Nanobody designs against ribosomal protein uS8

The target is bacterial small ribosomal subunit protein uS8: MDTIADMFSAIKNAISRRKDYVDVPSSKIKEAILELLKKEGYIRDWERLEGEGYKKGTQYTLRIHLKYLDSRKQESAIKGMVKVSKPGRRIYVPKHSMPYVQKGLGVAILSTDAGVLTDHQARKIGKGGEVIAYIW

The starting nanobody, numbered sequentially along its chain, is: QVQLQESGGGLVQAGGSLRLSCAASGTTVSDSIMGWYRQAPGKERELVAGIFPDGSTLYADSVKSRFTISRDNAKNTVYLQMNSLKPEDTAVYYCAALPFRETLRLYWGQGTQVTVSS

Folding the sequences together gives this model.
Amino acid sequence: MDTIADMFSAIKNAISRRKDYVDVPSSKIKEAILELLKKEGYIRDWERLEGEGYKKGTQYTLRIHLKYLDSRKQESAIKGMVKVSKPGRRIYVPKHSMPYVQKGLGVAILSTDAGVLTDHQARKIGKGGEVIAYIW
Amino acid sequence: QVQLQESGGGLVQAGGSLRLSCAASGTTVSDSIMGWYRQAPGKERELVAGIFPDGSTLYADSVKSRFTISRDNAKNTVYLQMNSLKPEDTAVYYCAALPFRETLRLYWGQGTQVTVSS
């Protein structure tokens, strides 16, 4: 089971149906990824839905507010997304080999010892990491 | 090892058209992010167009509606159709491949010169 890939599928499905938002189960890494997507302009916002009666050990819901470039929702800010590292195959980029991969073709999301960063952020601070995903 | 071979460049009058081709080996174009970049003298290399594994495309604002990126998966080849060419499109055009499931290294072809005369 790849819960980050499940989140990406939920987002893609919601966009194809022209929805305003989509809800997914919470995790710390999903929150970190969503914050980067917001900062990069791929989603409008996200929020944690705790609701009344939250109980210890219960997984929160994350509401992801989707961003469209037009009022009829025919053009999404997210064009595509893919999980890069998966359980049988982890993809790492060393700190001295962090190329300018973005060059206008989207963003890579990395897990580093400084946190979850875009490829641009990781290059700026000289960190390598595991490539989680690519967004465009 | 990824290798990219561009072709189709040349001299063309303003308003004309050219079709660039990029034959790839060492990667499958449908599994990679493929792109066309260009570099004019004294300028930084810039993205022109990209095509993603799911078939979605991306264009620089300066070439939207005039340029079309496409691919032929059976031939493992990517194309750039360039219409309504302007002198400012004059540059060396490079095919690029990003096999993101293996590396974040961007692989480049040798480049092909496109010259648009007024």

Every structure here is computed, and every binding outcome is inferred from those structures rather than measured.

Problem: How do the nanobody swaps L58K in CDR2 and E102G in CDR3 fare together?

Solution: The design ranks better and becomes the running best. L58 packed against target G104 and L105, whereas K58 touches G104 and hydrogen-bonds to its backbone. Binder position 102 only grazes the target before and after. Neither swap can be credited alone.

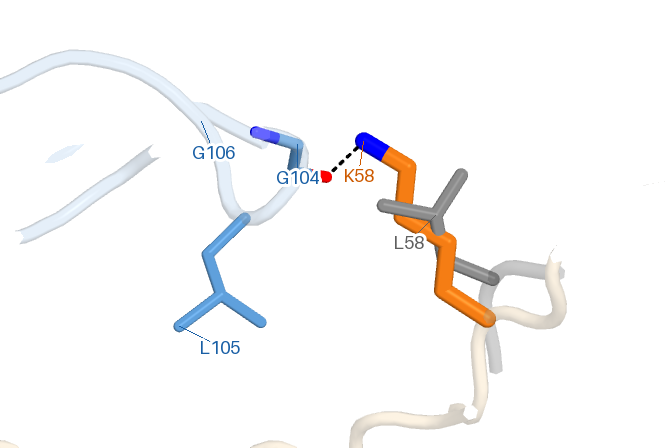
L58K near target G104 and L105, with the old side chain gray, the new one orange and target residues blue. Only one of the repeated predictions is pictured each time, with dashes for its possible hydrogen bonds; the text follows the consensus of the predictions, so the two can differ.

Problem: What does F52Y in CDR2 do?

Solution: It ranks worse and is dropped. Tyrosine keeps phenylalanine's contact with target W136 and adds packing and a backbone hydrogen bond at target L105. Binder T103 loses target P94, but the contacts do not clearly explain the decline.

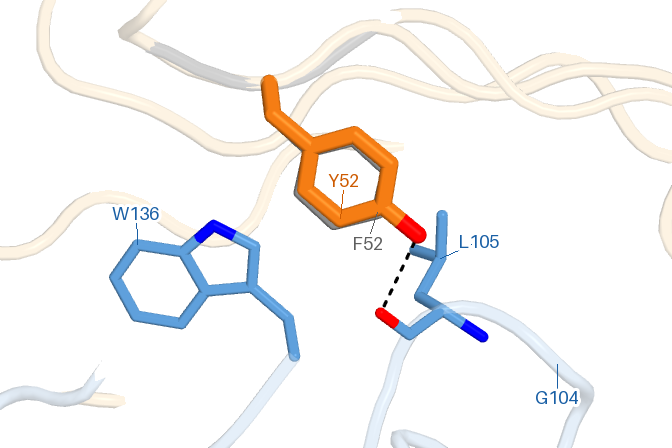
F52Y near target L105 and W136.

Problem: Can asparagine replace lysine, as K58N?

Solution: The swap is expected to hurt, so K58 stays. N58 retains the hydrogen bond to target G104 but no longer packs against it, suggesting that lysine's longer chain matters too.

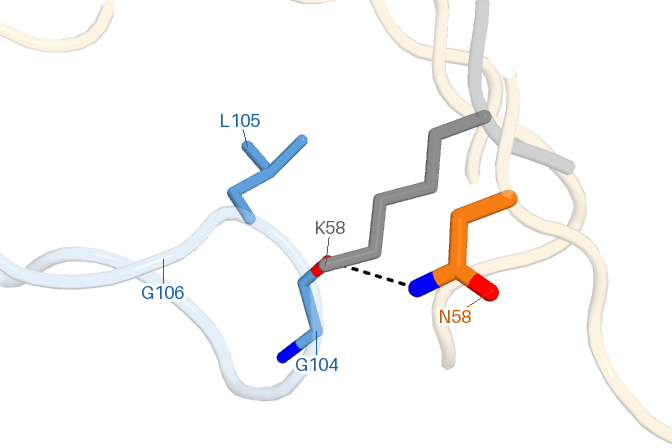
K58N beside target G104 and L105.

Problem: What follows from F52M with R101A in CDR3?

Solution: The pair is predicted to be advantageous and is carried forward. F52 touched only target W136, while flexible M52 also reaches G80, V82 and Y134. A101 removes a positive charge near target R89. Binder D54 gains a salt bridge to target K12 and a hydrogen bond to the target's M81 backbone. Better packing, less repulsion or both may be responsible.

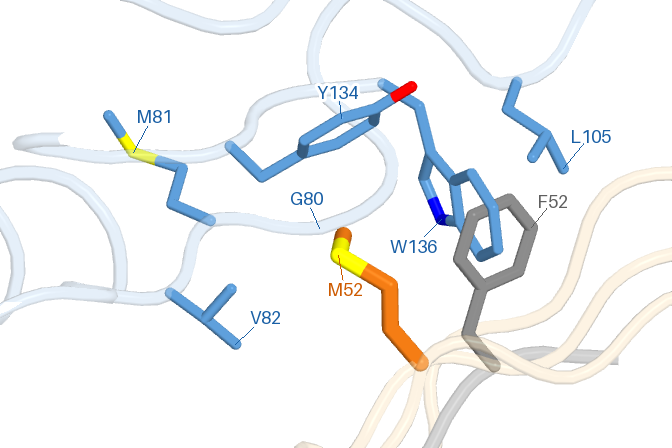
F52M among target G80, V82, Y134 and W136.

Problem: How do G50I and K58V, both in CDR2, compare with the running best?

Solution: They rank far worse and are discarded. G50 lay just within reach of target W136, and K58 contacted W136 and G104. The new design has no reliable placement on the target, so crowding by isoleucine or loss of lysine's hydrogen bond are only guesses.

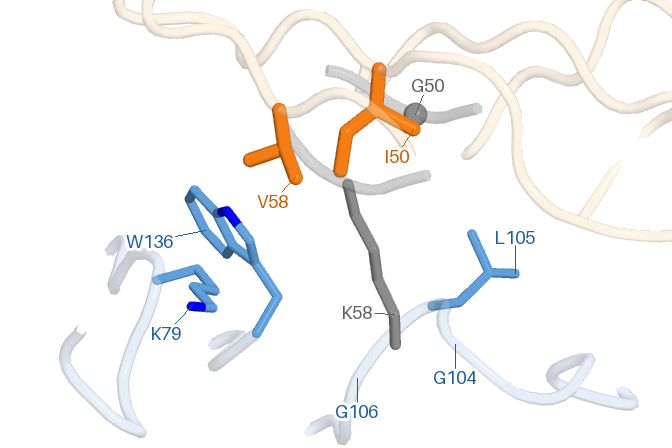
G50I and K58V, with target G104, L105 and W136.

Problem: What happens with L98V and F100M in CDR3?

Solution: The pair is predicted to be very damaging and is not kept. V98 still touches target Y134, and M100 keeps target V84 but trades V82 for Y134. Binder D31 loses its salt bridge to target R89, and binder L104 its backbone hydrogen bond to target Y92. The smaller side chains may support the loop less well.

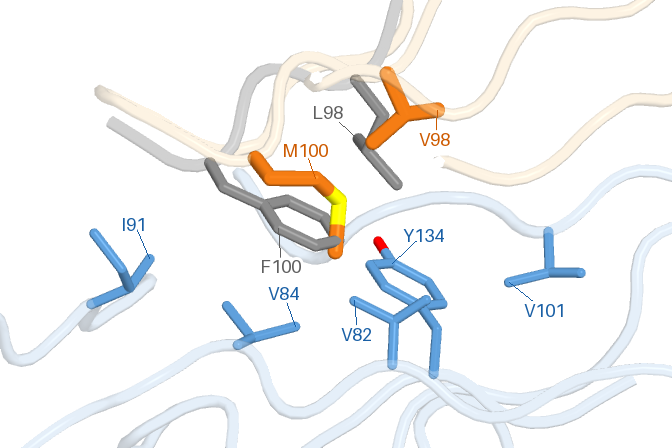
L98V and F100M near target V82, V84 and Y134.

Problem: What is the effect of M52Y?

Solution: It ranks far worse, and methionine remains. Tyrosine hydrogen-bonds to the target's L105 backbone and keeps W136, but gives up G80, V82 and Y134. The nanobody shifts, and its D31 and D54 lose their salt bridges. The rigid ring seems unable to lie where methionine does.

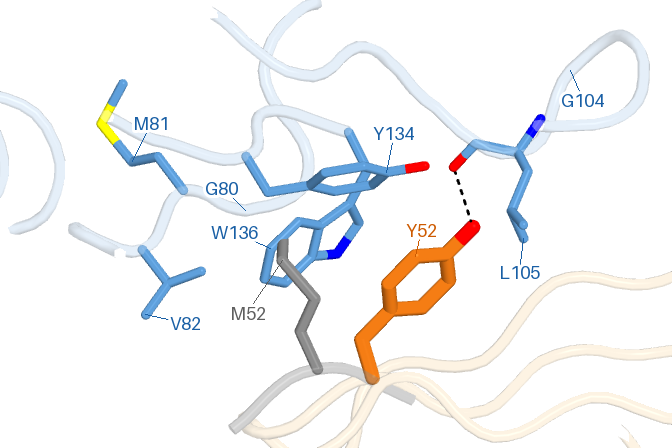
M52Y with target V82, L105, Y134 and W136.

Problem: How does trimming CDR1 with I33V turn out?

Solution: This design ranks worse and is set aside. Valine touches the same target residues, L105, Y134 and W136, yet binder Y37, T103 and L104 each lose a contact. Isoleucine's extra carbon may help seat the wider interface.

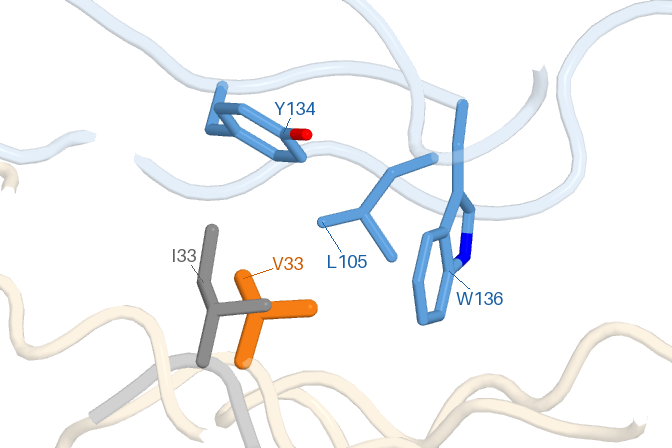
I33V against target L105, Y134 and W136.

Problem: What about L104F in CDR3?

Solution: It is expected to help and joins the running best. Leucine packed against target I91, V93 and V131. Phenylalanine keeps I91 and V131 and reaches V84 and Y134, though V93 and the backbone hydrogen bond to target Y92 are lost. The larger ring probably fills this hydrophobic patch better.

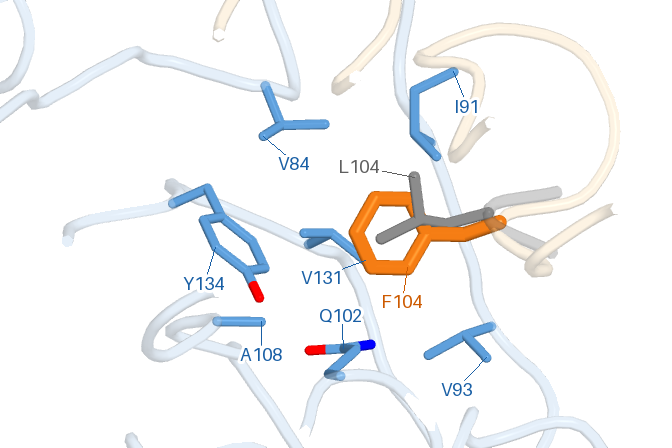
L104F among target V84, I91, V131 and Y134.

Problem: With binder F104 in place, how does I33V fare?

Solution: The swap is predicted to be damaging, so I33 stays. Valine keeps target Y134 but exchanges W136 for L105. The nanobody shifts, losing the salt bridges to target K12 and R89, which again suggests a seating role for isoleucine.

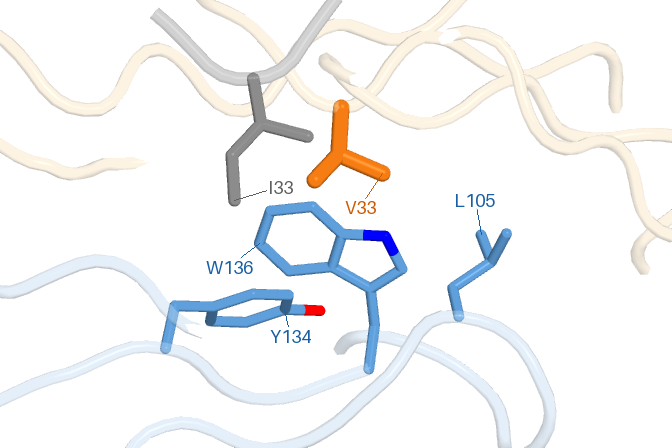
I33V near target L105, Y134 and W136.

Problem: And M52Y on this same running best?

Solution: It ranks worse and is left out. Tyrosine again trades target G80, V82 and Y134 for L105, while binder D54 loses target K12 and M81. The new hydrogen bond to the L105 backbone apparently does not repay these losses.

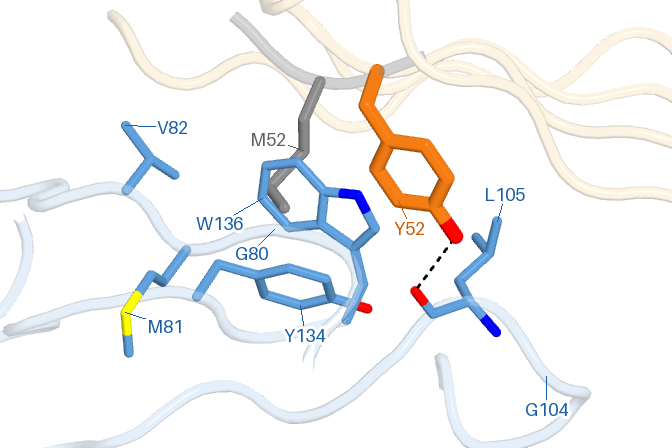
M52Y near target G80, V82, L105 and Y134.

Problem: What comes of D31N in CDR1 with A101Q in CDR3?

Solution: Together they are expected to hurt, and neither is retained. D31 formed a salt bridge with target R89, and A101 brushed target I91. Neither new amide finds a lasting partner, and binder F100 loses its backbone hydrogen bond to R89. Giving up contacts without replacement is a plausible cause.

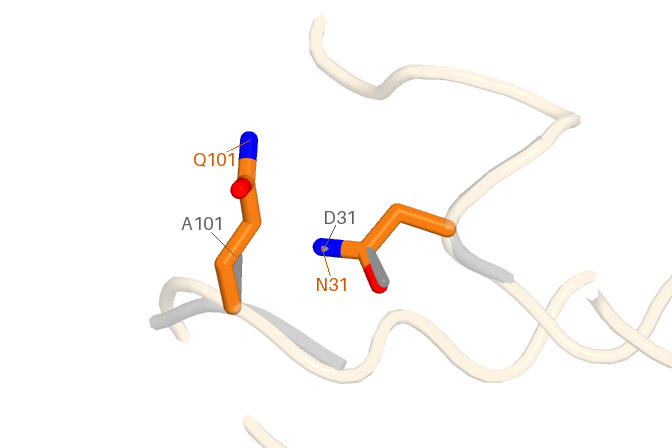
D31N and A101Q, with no target residue close enough to be drawn.

Problem: What does D31Y do by itself?

Solution: It ranks better and becomes the running best. Tyrosine exchanges the salt bridge to target R89 for packing against target V82. The nanobody shifts: its L47 gains target Q102, M52 gains L105 and P53 gains W136, while D54 loses K12. New packing appears able to outweigh the lost charge pairs.

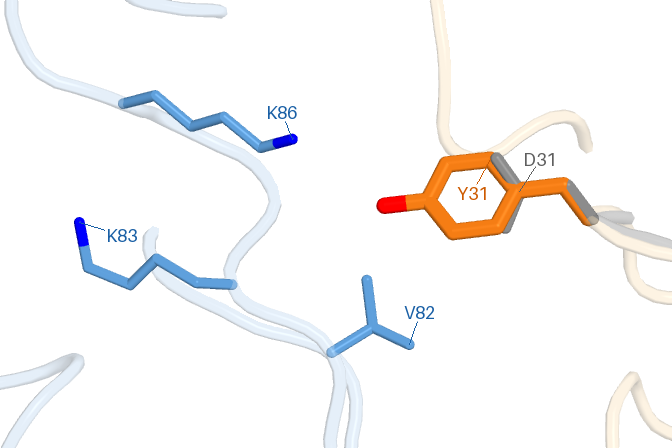
D31Y near target V82, K83 and K86.

Problem: With binder Y31 present, what does M52Y do?

Solution: It is predicted to be tolerated, ranking about level, and the running best stands. Methionine touched target L105, Y134 and W136, while tyrosine only packs on L105 and hydrogen-bonds to its backbone. The nanobody binds in a different modelled orientation, which may accommodate the ring.

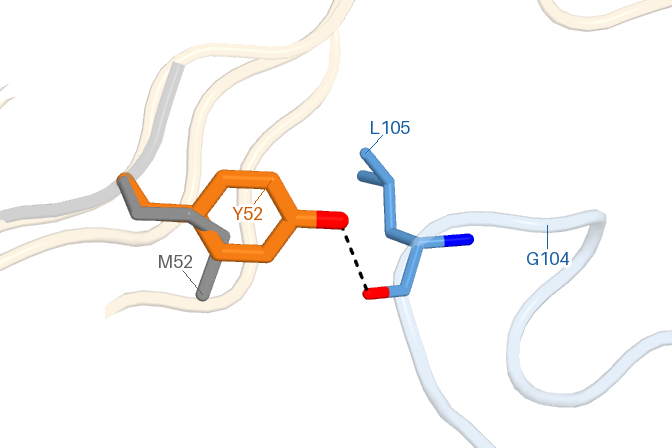
M52Y beside target G104 and L105.

Problem: How do I33V and M52Y fare in combination?

Solution: The ranking is essentially unchanged, so neither is adopted. V33 keeps target L105 but loses Y134, and Y52 again contacts only L105. The orientation differs here too, and the contacts do not explain why these losses cost so little.

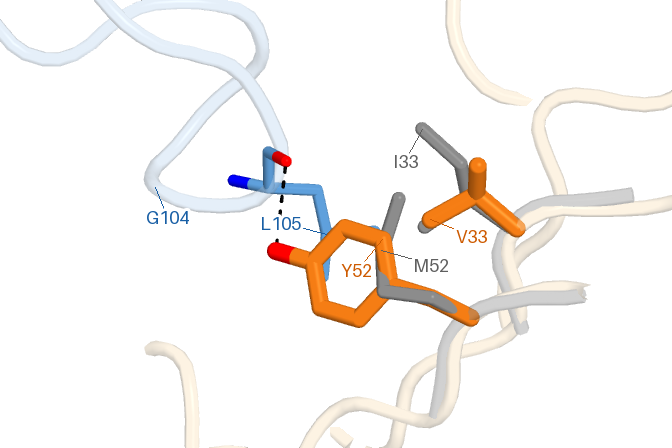
I33V and M52Y near target G104 and L105.

The best design overall carries D31Y, F52M, L58K, R101A, E102G and L104F. It ranks far better than the start and has a confidently predicted interface. Its sequence is: QVQLQESGGGLVQAGGSLRLSCAASGTTVSYSIMGWYRQAPGKERELVAGIMPDGSTKYADSVKSRFTISRDNAKNTVYLQMNSLKPEDTAVYYCAALPFAGTFRLYWGQGTQVTVSS

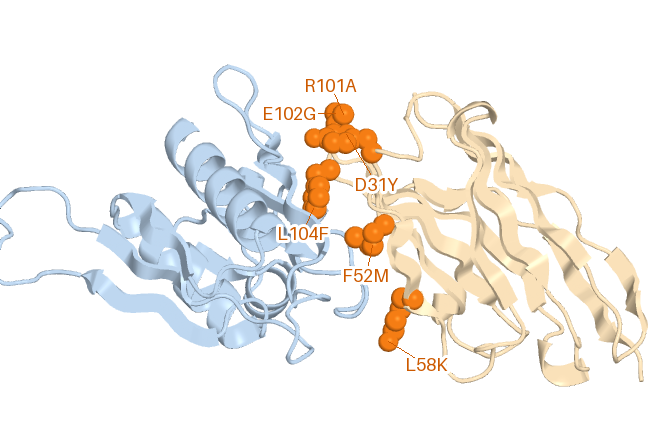
The whole final complex, with the target pale blue, the binder pale orange and side chains that differ from the start as orange spheres.

The predictions favor covering the target's hydrophobic V82, L105, V131, Y134 and W136 with sizeable side chains. On the binder, that means tyrosine at 31 against V82, isoleucine at 33 against L105 and Y134, and flexible methionine at 52 across L105, Y134 and W136. Binder F100 covers target V82, Y134 and W136, and F104 covers P99, A108, V131 and Y134. Long-chained lysine suits binder position 58, beside target G104 and L105. Small, uncharged residues at binder 101 and 102 also fit, although each arrived with another swap.

The predictions disfavor asparagine at binder 58 and the pairs G50I with K58V, L98V with F100M, and D31N with A101Q. Valine at 33 and tyrosine at 52 at best break even, and only with a changed orientation. An added hydrogen bond is no guarantee of a better rank, and a salt bridge can be given up when good packing replaces it.